Scientist: The surface this antibody Fv covers is a largely helical patch, edged by loops, on a TrfB transcriptional repressor domain-containing protein from Gammaproteobacteria.

The target is: MNVHPQSFAKAVRAVKPSQEIKDRAYQVLVEGTPTLDVFQRDAPNAEKEYRVLVDLFKHAVAPTEQPMFTQLQLVSITTEFRFIKYWVFMALSLVLVDGYTMSQVGRLLGMSRQQVNIGVTKAKEKALFLGILEDAPDLETITVQIPKAIAKQVKDYEHEFASAAVKEGAQKRPVFAVLNNDDADRVEKFIDELQSIRQADG

The starting design is: VH: EVQLVQSGAEVKKPGESLKISCKGSGYDFTKSIIGWVRQMPGKGLEWMGFILPHSGYTNYAPSFQGQVTISADKSISTAYLQWSSLKASDTAMYYCARVDLKSGGDALDSWGQGTLVTVSS VL: DIQMTQSPSSLSASVGDRVTITCRASQSIRNYLAWYQQKPGKAPKLLIYAASSLQSGVPSRFSGSGSGTDFTLTISSLQPEDFATYYCQQLYGLPFTFGQGTKVEIK

Here is the predicted structure of the unmutated complex.
């Protein structure tokens, strides 16, 4: 992230952050320090600190893409997600409501571009299902059936699991979730283990 | 025709509970939000928060968080605003209003007639 | 919270006058701004959405302009039924705040 120092100074005058947050945001936005080296996600005040960082970014950097949803539309879409972390919701808002690129948002929030894209894709799929978005030819809804015993774990994970489960031929239901890297890895490991146990020579 | 019809005026004492209603008709109640707006006597409009009837999700403006409860019963297309213990400072006109989520052009495009709540000791 | 500041707080005008009301946001809200008219004892009525789009059934003498932080509601030729209080509201970010209102009175 290579925000110009003058743009950062202007953002500081508008947002009026504490000196501590200002110094940390300068490292991220101006000096390009990785966000997770400076801003922790799990600290008691982490969400508030991330909100200030996002506000500074928004005052310093203009969006370059067309927004897809209003704030109310995004909230409506995301209330159907079982679990959504605050930084994931911020990422979706910055991309879909504000029009920032997935690459900028990923760098800002300590997410990979792929993690941001997974969330964006799921939001578009849900918007189609809810009738908020009438035409999205790049999206496809698949119906999969999975054993009830693993459905609970699958509900929080991505399409890759749904694709793997379809190969088993069991009755399955659609799963729609936005995952952090750790949870995605756990689901992928579980799917791989399940497939090895239930492998059919077919 | 889109209509929002609110329950009638209320006169209450401090400490009493109250639940006022807003019934929507002429549109798909589940494809919109219902927002609540307070107007104190002689004052401007204040955003209180909203509900998404399809999921039951609520969001409150910070000054109203913990002060009121917003709810809905989508089977009868009705939203509610509720106090567990009224204060004299709750004396105001309360409006419900909707935003059509399908339009993509956010605004409170339909308003209820208002419910006057008077809280006097 | 995004603060919305209307100007003026009140004005006096005659029938036929051009009236201009401004609304300023504390940060960019792009075009997510609505204008409402409220007459005494009545619910507000939507006039303009998306900063410049005229709501169905609203007379063409009403128009809205602006984007970002500075917005204007214009009444090109004031009519007797236009004496009311006017509010802007941003719907860009939660909470969806209103301006303090502008009262348009008979001179």
């Amino acid at each position: 992230m290579n925000v110009h120092p003058q743009s950062f100074a202007k953002a500081v005058r508008a947002v009026k952050p504490s000196q501590e947050i200002k110094d940390r945001a300068y490292q991220v936005l101006v000096e390009g320090t990785p966000t997770l080296d400076v801003f922790q996600r799990d600290a008691p005040n982490a969400e508030k600190e991330y909100r200030v960082l996002v506000d500074l970014f928004k005052h310093a950097v203009a969006p370059t893409e067309q927004p897809m949803f209003t704030q109310l539309q995004l909230v409506s879409i995301t209330t159907e997600f079982r679990f959504i972390k605050y930084w994931v919701f911020m990422a979706l808002s910055l991309v879909l409501v504000d029009g920032y690129t997935m690459s900028q948002v990923g760098r800002l929030l300590g997410m990979s571009r792929q993690q941001v894209n997974i969330g964006v894709t799921k939001a578009k799929e849900k918007a189609l299902f809810l009738g908020i978005l009438e035409d999205a030819p790049d999206l496809e809804t698949i119906t999969v059936q999975i054993p009830k015993a693993i459905a609970k774990q699958v509900k929080d994970y991505e399409h890759e699991f749904a694709s793997a489960a379809v190969k088993e031929g069991a009755q399955k239901r659609p799963v729609f979730a936005v995952l952090n890297n750790d949870d995605a890895d756990r689901v992928e490991k579980f799917i791989d283990e399940l497939q090895s146990i239930r492998q059919a020579d077919g | 025709e889109v209509q929002l019809v609110q329950s009638g005026a209320e006169v209450k004492k401090p400490g009493e509970s109250l639940k006022i209603s807003c019934k929507g008709s002429g549109y798909d109640f589940t494809k919109s939000i219902i927002g609540w707006v307070r107007q104190m006597p002689g004052k401007g409009l204040e955003w209180m928060g909203f509900i998404l009837p399809h999921s039951g999700y609520t969001n409150y403006a910070p000054s109203f968080q913990g002060q009121v409860t917003i709810s809905a019963d989508k089977s009868i297309s009705t939203a509610y605003l509720q106090w567990s213990s009224l204060k004299a400072s709750d004396t105001a006109m309360y409006y419900c209003a909707r935003v059509d989520l399908k339009s993509g052009g956010d605004a409170l495009d339909s308003w209820g007639q208002g419910t006057l709540v008077t809280v006097s000791s | 919270d995004i603060q919305m500041t209307q100007s003026p707080s009140s004005l006096s005008a005659s029938v036929g006058d051009r009236v201009t009301i401004t609304c300023r946001a504390s940060q960019s809200i792009r075009n997510y701004l609505a204008w409402y008219q409220q007459k005494p004892g009545k619910a507000p009525k939507l006039l303009i959405y998306a900063a410049s789009s005229l709501q169905s059934g609203v007379p063409s003498r009403f128009s809205g302009s602006g984007s970002g932080t500075d917005f204007t509601l214009t009444i090109s030729s004031l009519q007797p039924e236009d004496f009311a209080t006017y509010y802007c509201q941003q719907l860009y970010g939660l909470p969806f705040t209103f301006g303090q209102g502008t009262k348009v009175e008979i001179k």

What holds them together?

Colleague: Every structure and outcome here is computed, with binding judged from predicted complexes rather than measured. HC and LC mark the binder's heavy and light chains, numbered sequentially rather than by an antibody scheme. Target Leu72 is surrounded by HC Ile33, Phe50, Val99, Leu101 and Asp106, plus LC Phe96. HC CDR2 covers target Val75, Ser76, Thr79 and Glu80, while the LC reaches target Val97 and Asp98.

Scientist: Take that design as the incumbent. Is the HC p.Tyr57Phe candidate a stronger binder?

Colleague: No, it is predicted to be about equivalent, so the incumbent stays. Either ring at this CDR2 position rests against target Val75 and Thr79, which suggests that the hydroxyl adds little.

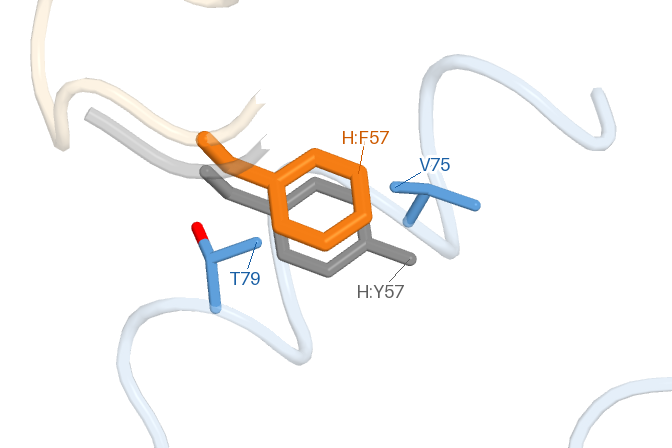
HC p.Tyr57Phe beside target Val75 and Thr79, with the old side chain gray, the new one orange and target residues blue. These views use one predicted model apiece and draw its polar contacts as dashes; the text goes by what most predictions agree on, which may be fewer bonds.

Scientist: What is the net effect on binding of LC p.Gln27Ser/p.Tyr92Met?

Colleague: A predicted net loss. LC Gln27 in CDR1 only grazes target His59, but LC Tyr92 in CDR3 hydrogen-bonds to target Asp98. Methionine cannot supply that hydroxyl, a plausible cost, though the changes come together and the candidate cannot be placed reliably.

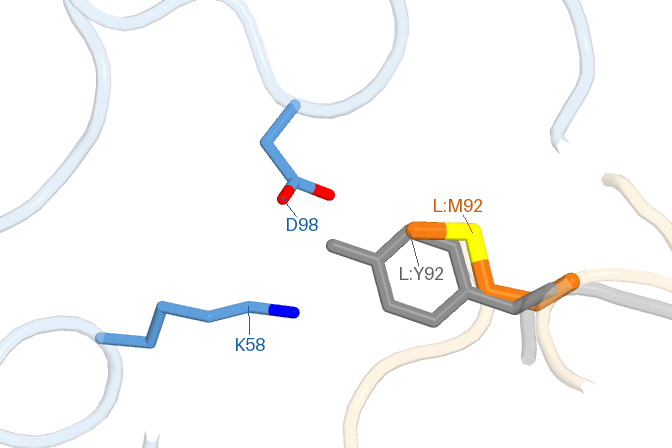
LC p.Tyr92Met with target Lys58 and Asp98.

Scientist: Suppose someone swaps in HC p.Phe50Met/p.Val99Trp/p.Asp106Thr. Is that an upgrade?

Colleague: No, a predicted downgrade. All three original residues touch target Leu72, and HC Asp106 also hydrogen-bonds to target Thr70. The new arrangement is uncertain, but reshaping so much of the pocket probably spoils its fit.

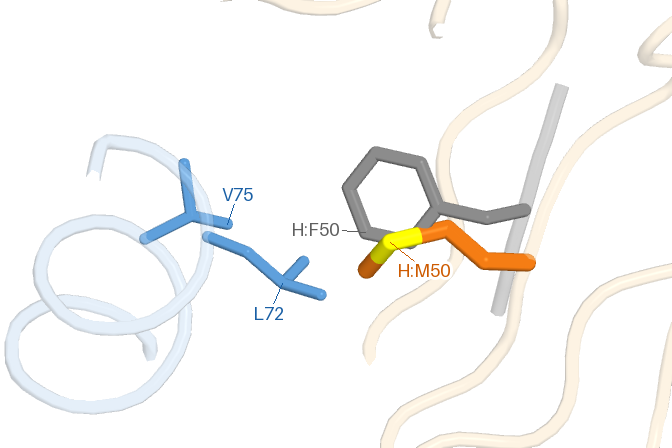
HC p.Phe50Met with target Leu72 and Val75.

Scientist: Does HC p.Leu101Thr bind more strongly than the incumbent?

Colleague: No, it is modelled as far weaker. This CDR3 leucine lies against target Leu72, Gln73 and Ser76, and its backbone hydrogen-bonds to that glutamine. The candidate's contacts are unresolved, but shorter, more polar threonine presumably cannot fill the same space.

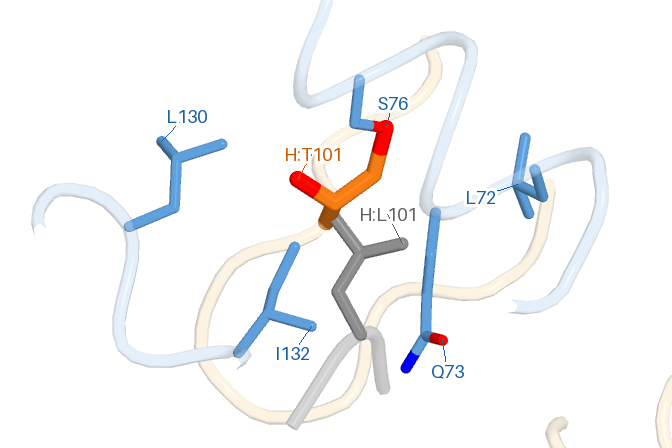
HC p.Leu101Thr with target Leu72, Gln73, Ser76, Leu130 and Ile132.

Scientist: What does HC p.Lys31Asn/p.Phe50Arg do to binding overall?

Colleague: It brings a large predicted loss. HC Lys31 in CDR1 scarcely reaches target Leu130, whereas HC Phe50 helps enclose target Leu72. A charge beside that hydrophobic side chain seems the likelier problem, though there is no dependable model of the complex to confirm it.

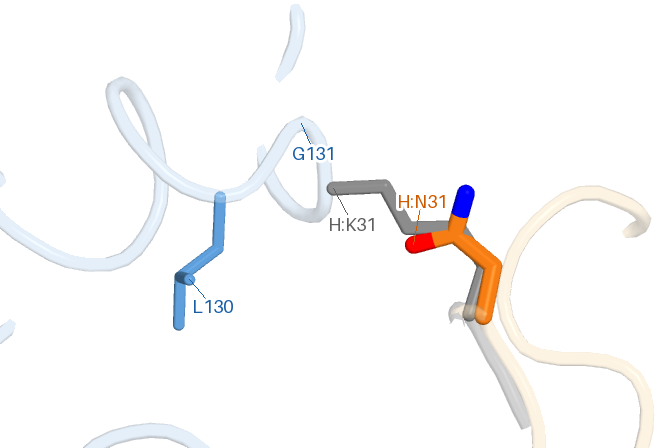
HC p.Lys31Asn, laid onto the earlier design's pose, with target Leu130 and Gly131.

Scientist: Would HC p.Phe50Leu alone be an upgrade?

Colleague: No, a computed downgrade. Where this candidate sits is unclear, but leucine keeps the hydrophobic character and still falls short. I infer that target Leu72 is better served by the broad aromatic face.

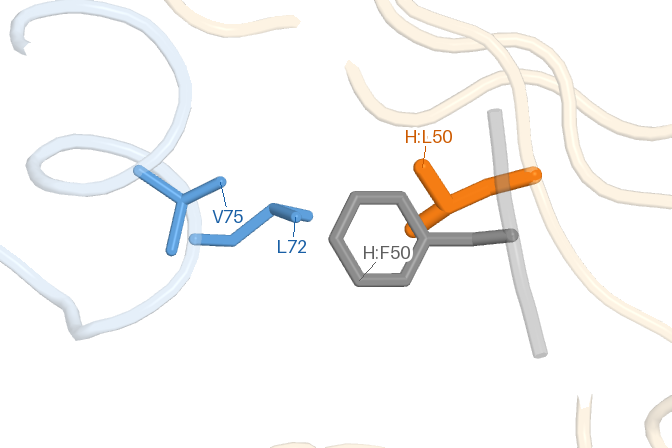
HC p.Phe50Leu with target Leu72 and Val75.

Scientist: Is HC p.Ser55Met/p.Tyr57Arg with LC p.Tyr32Phe a stronger binder?

Colleague: No, it is predicted to be much weaker. In the incumbent, HC Ser55 hydrogen-bonds to target Thr79, HC Tyr57 covers target Val75 and Thr79, and LC Tyr32 meets target Thr70. Added bulk and a charge replacing a ring may disrupt HC CDR2, but the new geometry is uncertain and no single change can be blamed.

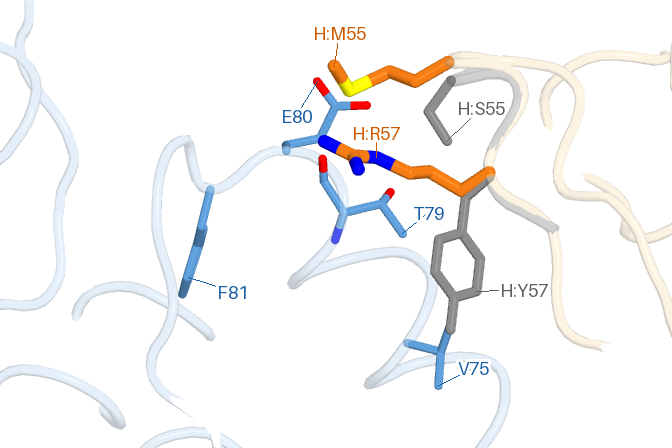
HC p.Ser55Met/p.Tyr57Arg, laid onto the earlier design's pose, with target Val75, Thr79, Glu80 and Phe81.

Scientist: What is the net effect of HC p.Val99Leu/p.Gly104Val with LC p.Leu94Glu?

Colleague: A large loss in predicted binding. HC Val99 contacts target Leu72, HC Gly104 skims target Thr70 and Gln73, and LC Leu94 brushes target Gln71 and Val75. With no trustworthy placement, crowding in HC CDR3 and a poorly accommodated LC charge remain only possibilities.

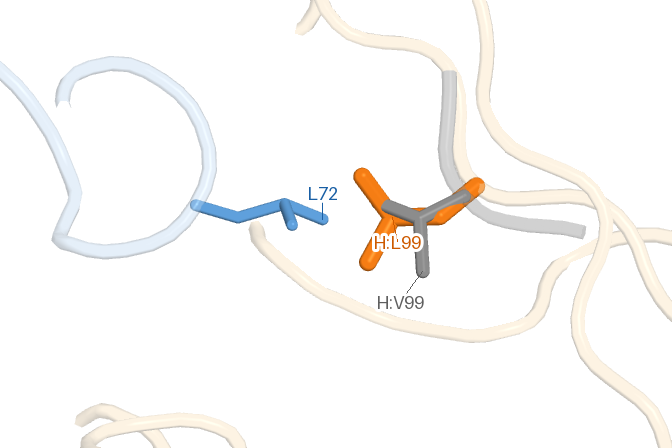
HC p.Val99Leu with target Leu72.

Scientist: Suppose the changes are HC p.Leu52Ile/p.Gly104Pro. An upgrade?

Colleague: Yes, a large predicted upgrade, and this becomes the incumbent. Packing at HC position 52 shifts from target Ser76 and Thr79 to Val75 and Ser76. HC Pro104 hardly meets the target, yet nearby HC Asp106 gains hydrogen bonds to the backbone of target Gln71 and Leu72, while HC Leu101 loses contact with that leucine. Proline may steady CDR3 in a useful shape, but either change could be responsible.

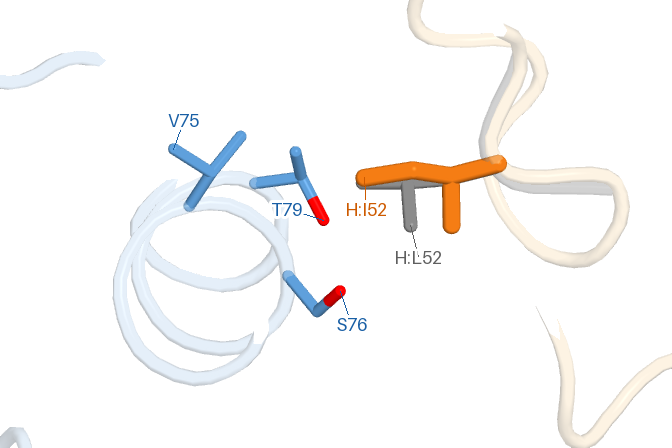
HC p.Leu52Ile with target Val75, Ser76 and Thr79.

Scientist: Does adding HC p.Gly105Ser make a stronger binder?

Colleague: Yes, stronger in the prediction, and it is carried forward. Both glycine and serine only brush target Thr70, so the contacts do not explain the gain. Serine might limit the flexibility of CDR3.

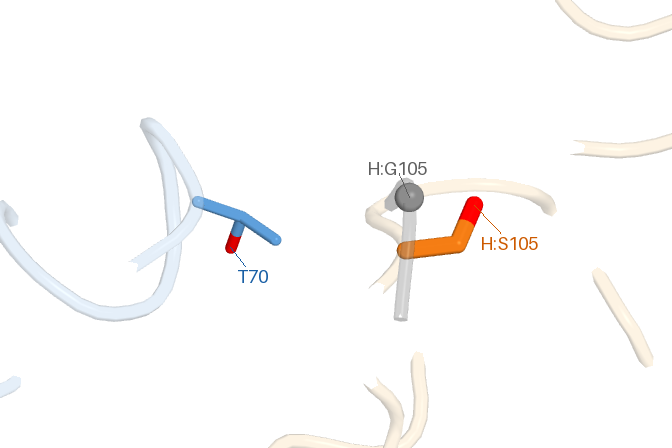
HC p.Gly105Ser with target Thr70.

Scientist: What is the net result of altering that incumbent with HC p.Ile33Val/p.His54Arg/p.Ser55Ala?

Colleague: A predicted gain, and all three join the incumbent. HC His54 already touches target Glu80 and Leu130 and hydrogen-bonds to the glutamate. Arginine keeps the packing, forms a salt bridge with that glutamate and hydrogen-bonds to target Ser76 and Thr79. HC Ala55 trades a hydrogen bond to target Thr79 for packing, HC Val33 still meets target Leu72, and HC Leu101 regains its contact there. Arginine's reach and charge look well suited, although its contribution is not isolated.

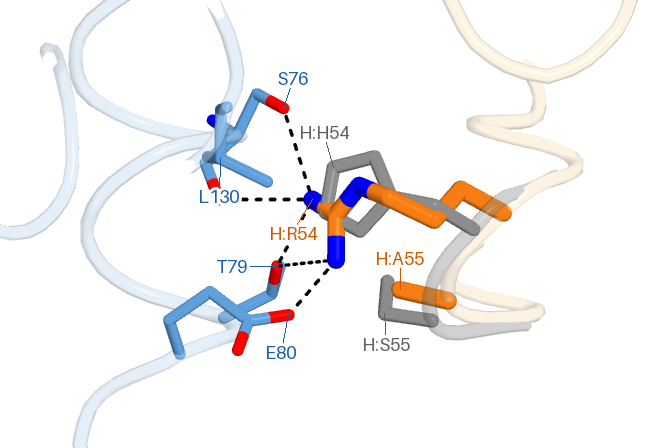
HC p.His54Arg/p.Ser55Ala with target Ser76, Thr79, Glu80 and Leu130.

Scientist: Would swapping in HC p.Arg54Gly/p.Val99Phe/p.Ser103Leu be an upgrade?

Colleague: No, a steep predicted downgrade. Glycine has no side chain to pair with target Glu80, and phenylalanine may crowd target Leu72. HC Ser103 bonds to target Gln73 through its backbone, which leucine could in principle preserve. These are inferences, since the candidate has no reliably modelled position.

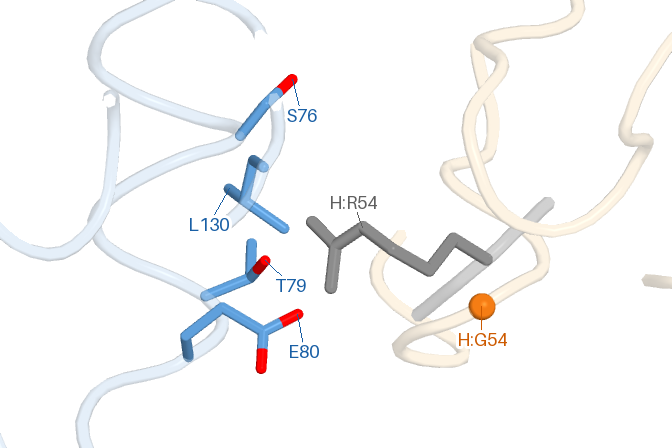
HC p.Arg54Gly with target Ser76, Thr79, Glu80 and Leu130.

Scientist: Is HC p.Ile52Phe/p.Leu101Ala with LC p.Tyr92Asn stronger than the incumbent?

Colleague: No, it is computed to be far weaker. HC Ala101 keeps the backbone bond to target Gln73 but loses leucine's packing. LC Asn92 lacks tyrosine's hydrogen bonds to target Lys58 and Asp98. HC Phe52 shifts from target Val75 toward Thr79, and HC Arg54 loses its bonds to target Ser76 and Thr79. Any of these could contribute.

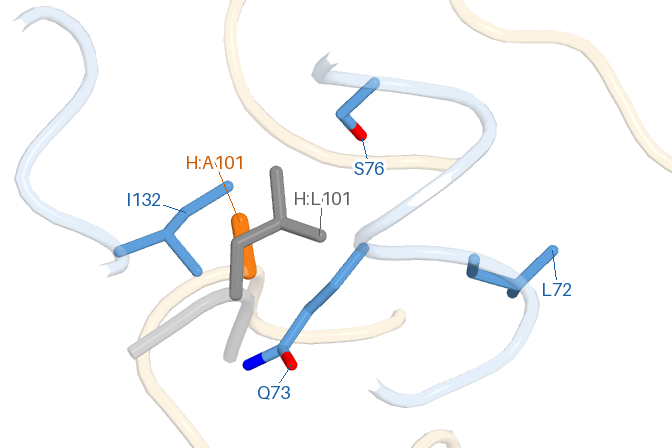
HC p.Leu101Ala with target Leu72, Gln73, Ser76 and Ile132.

Scientist: What is the net effect of HC p.Ile52Val/p.Asp106Tyr with LC p.Arg30Met?

Colleague: A large expected loss. HC Asp106 hydrogen-bonds to target Thr70 and the backbone of target Gln71 and Leu72, an arrangement bulky tyrosine is unlikely to reproduce. The other changes could disturb HC packing against target Val75 and Ser76 and LC packing against target Pro63. The complex is too uncertain to say more.

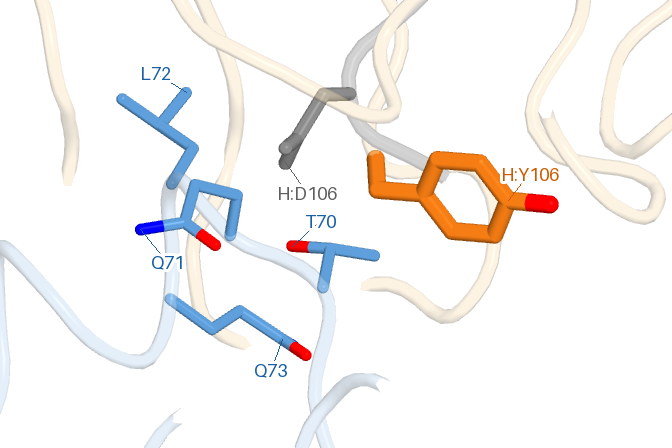
HC p.Asp106Tyr with target Thr70, Gln71, Leu72 and Gln73.

Scientist: Suppose someone combines HC p.Ile52Phe with LC p.Phe96Pro. Is that an upgrade?

Colleague: No, a large modelled downgrade. LC Phe96 in CDR3 lies against target Gln71 and Leu72, whereas proline makes no lasting contact. HC Phe52 reaches target Leu130, but again leaves target Val75, and HC Arg54 again loses its bonds to target Ser76 and Thr79. That recurrence suggests the ring displaces the arginine, though its share of the loss is unknown.

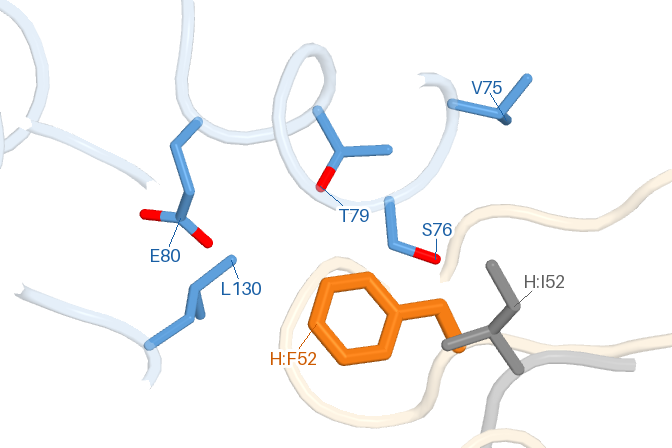
HC p.Ile52Phe with target Val75, Ser76, Thr79, Glu80 and Leu130.

Scientist: Is the HC p.Asp106Asn candidate a stronger binder?

Colleague: No, it is predicted to be weaker. Asparagine keeps the hydrogen bond to target Thr70 but loses those to the backbone of target Gln71 and Leu72, along with packing against that leucine. HC Ser103 also loses its bond to target Gln73. A carboxylate probably suits the exposed backbone NH groups at the start of this helix better than a neutral amide does.

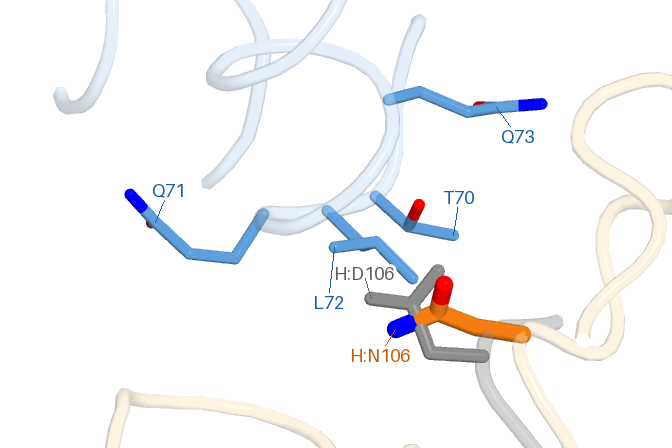
HC p.Asp106Asn with target Thr70, Gln71, Leu72 and Gln73.

Scientist: Which design is best overall?

Colleague: The one carrying HC p.Ile33Val/p.Leu52Ile/p.His54Arg/p.Ser55Ala/p.Gly104Pro/p.Gly105Ser, with the LC unchanged. Its interface is confidently modelled, and its predicted binding is far better than the starting design's.

Its sequence is: VH: EVQLVQSGAEVKKPGESLKISCKGSGYDFTKSVIGWVRQMPGKGLEWMGFIIPRAGYTNYAPSFQGQVTISADKSISTAYLQWSSLKASDTAMYYCARVDLKSPSDALDSWGQGTLVTVSS VL: DIQMTQSPSSLSASVGDRVTITCRASQSIRNYLAWYQQKPGKAPKLLIYAASSLQSGVPSRFSGSGSGTDFTLTISSLQPEDFATYYCQQLYGLPFTFGQGTKVEIK

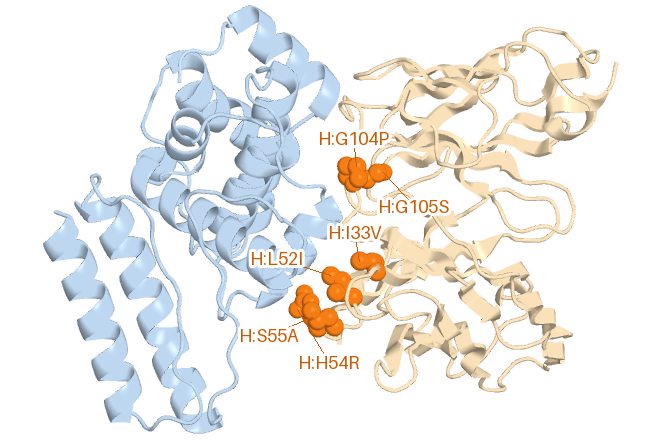
The whole final complex, with the target pale blue, the binder pale orange and side chains that differ from the start as orange spheres.

Scientist: So what does this target want from a binder?

Colleague: The predictions favor a fitted hydrophobic pocket around target Leu72, with a carboxylate beside it to meet the backbone. Single changes support an aromatic ring at HC Phe50, a sizeable aliphatic side chain at HC Leu101 and the charge of HC Asp106. HC Val33, HC Val99 and LC Phe96 complete the pocket, and serine is preferred to glycine at HC position 105.

Grouped changes suggest, less firmly, branched HC Ile52 against target Val75, long, positive HC Arg54 facing target Glu80, small HC Ala55, rigid HC Pro104 and the hydroxyl of LC Tyr92 toward target Asp98. Either tyrosine or phenylalanine serves at HC position 57. The predictions disfavor shrinking HC Leu101 or neutralizing HC Asp106, as well as combinations that enlarge HC Val99, put a ring at HC position 52 or replace HC Phe50 with a charge.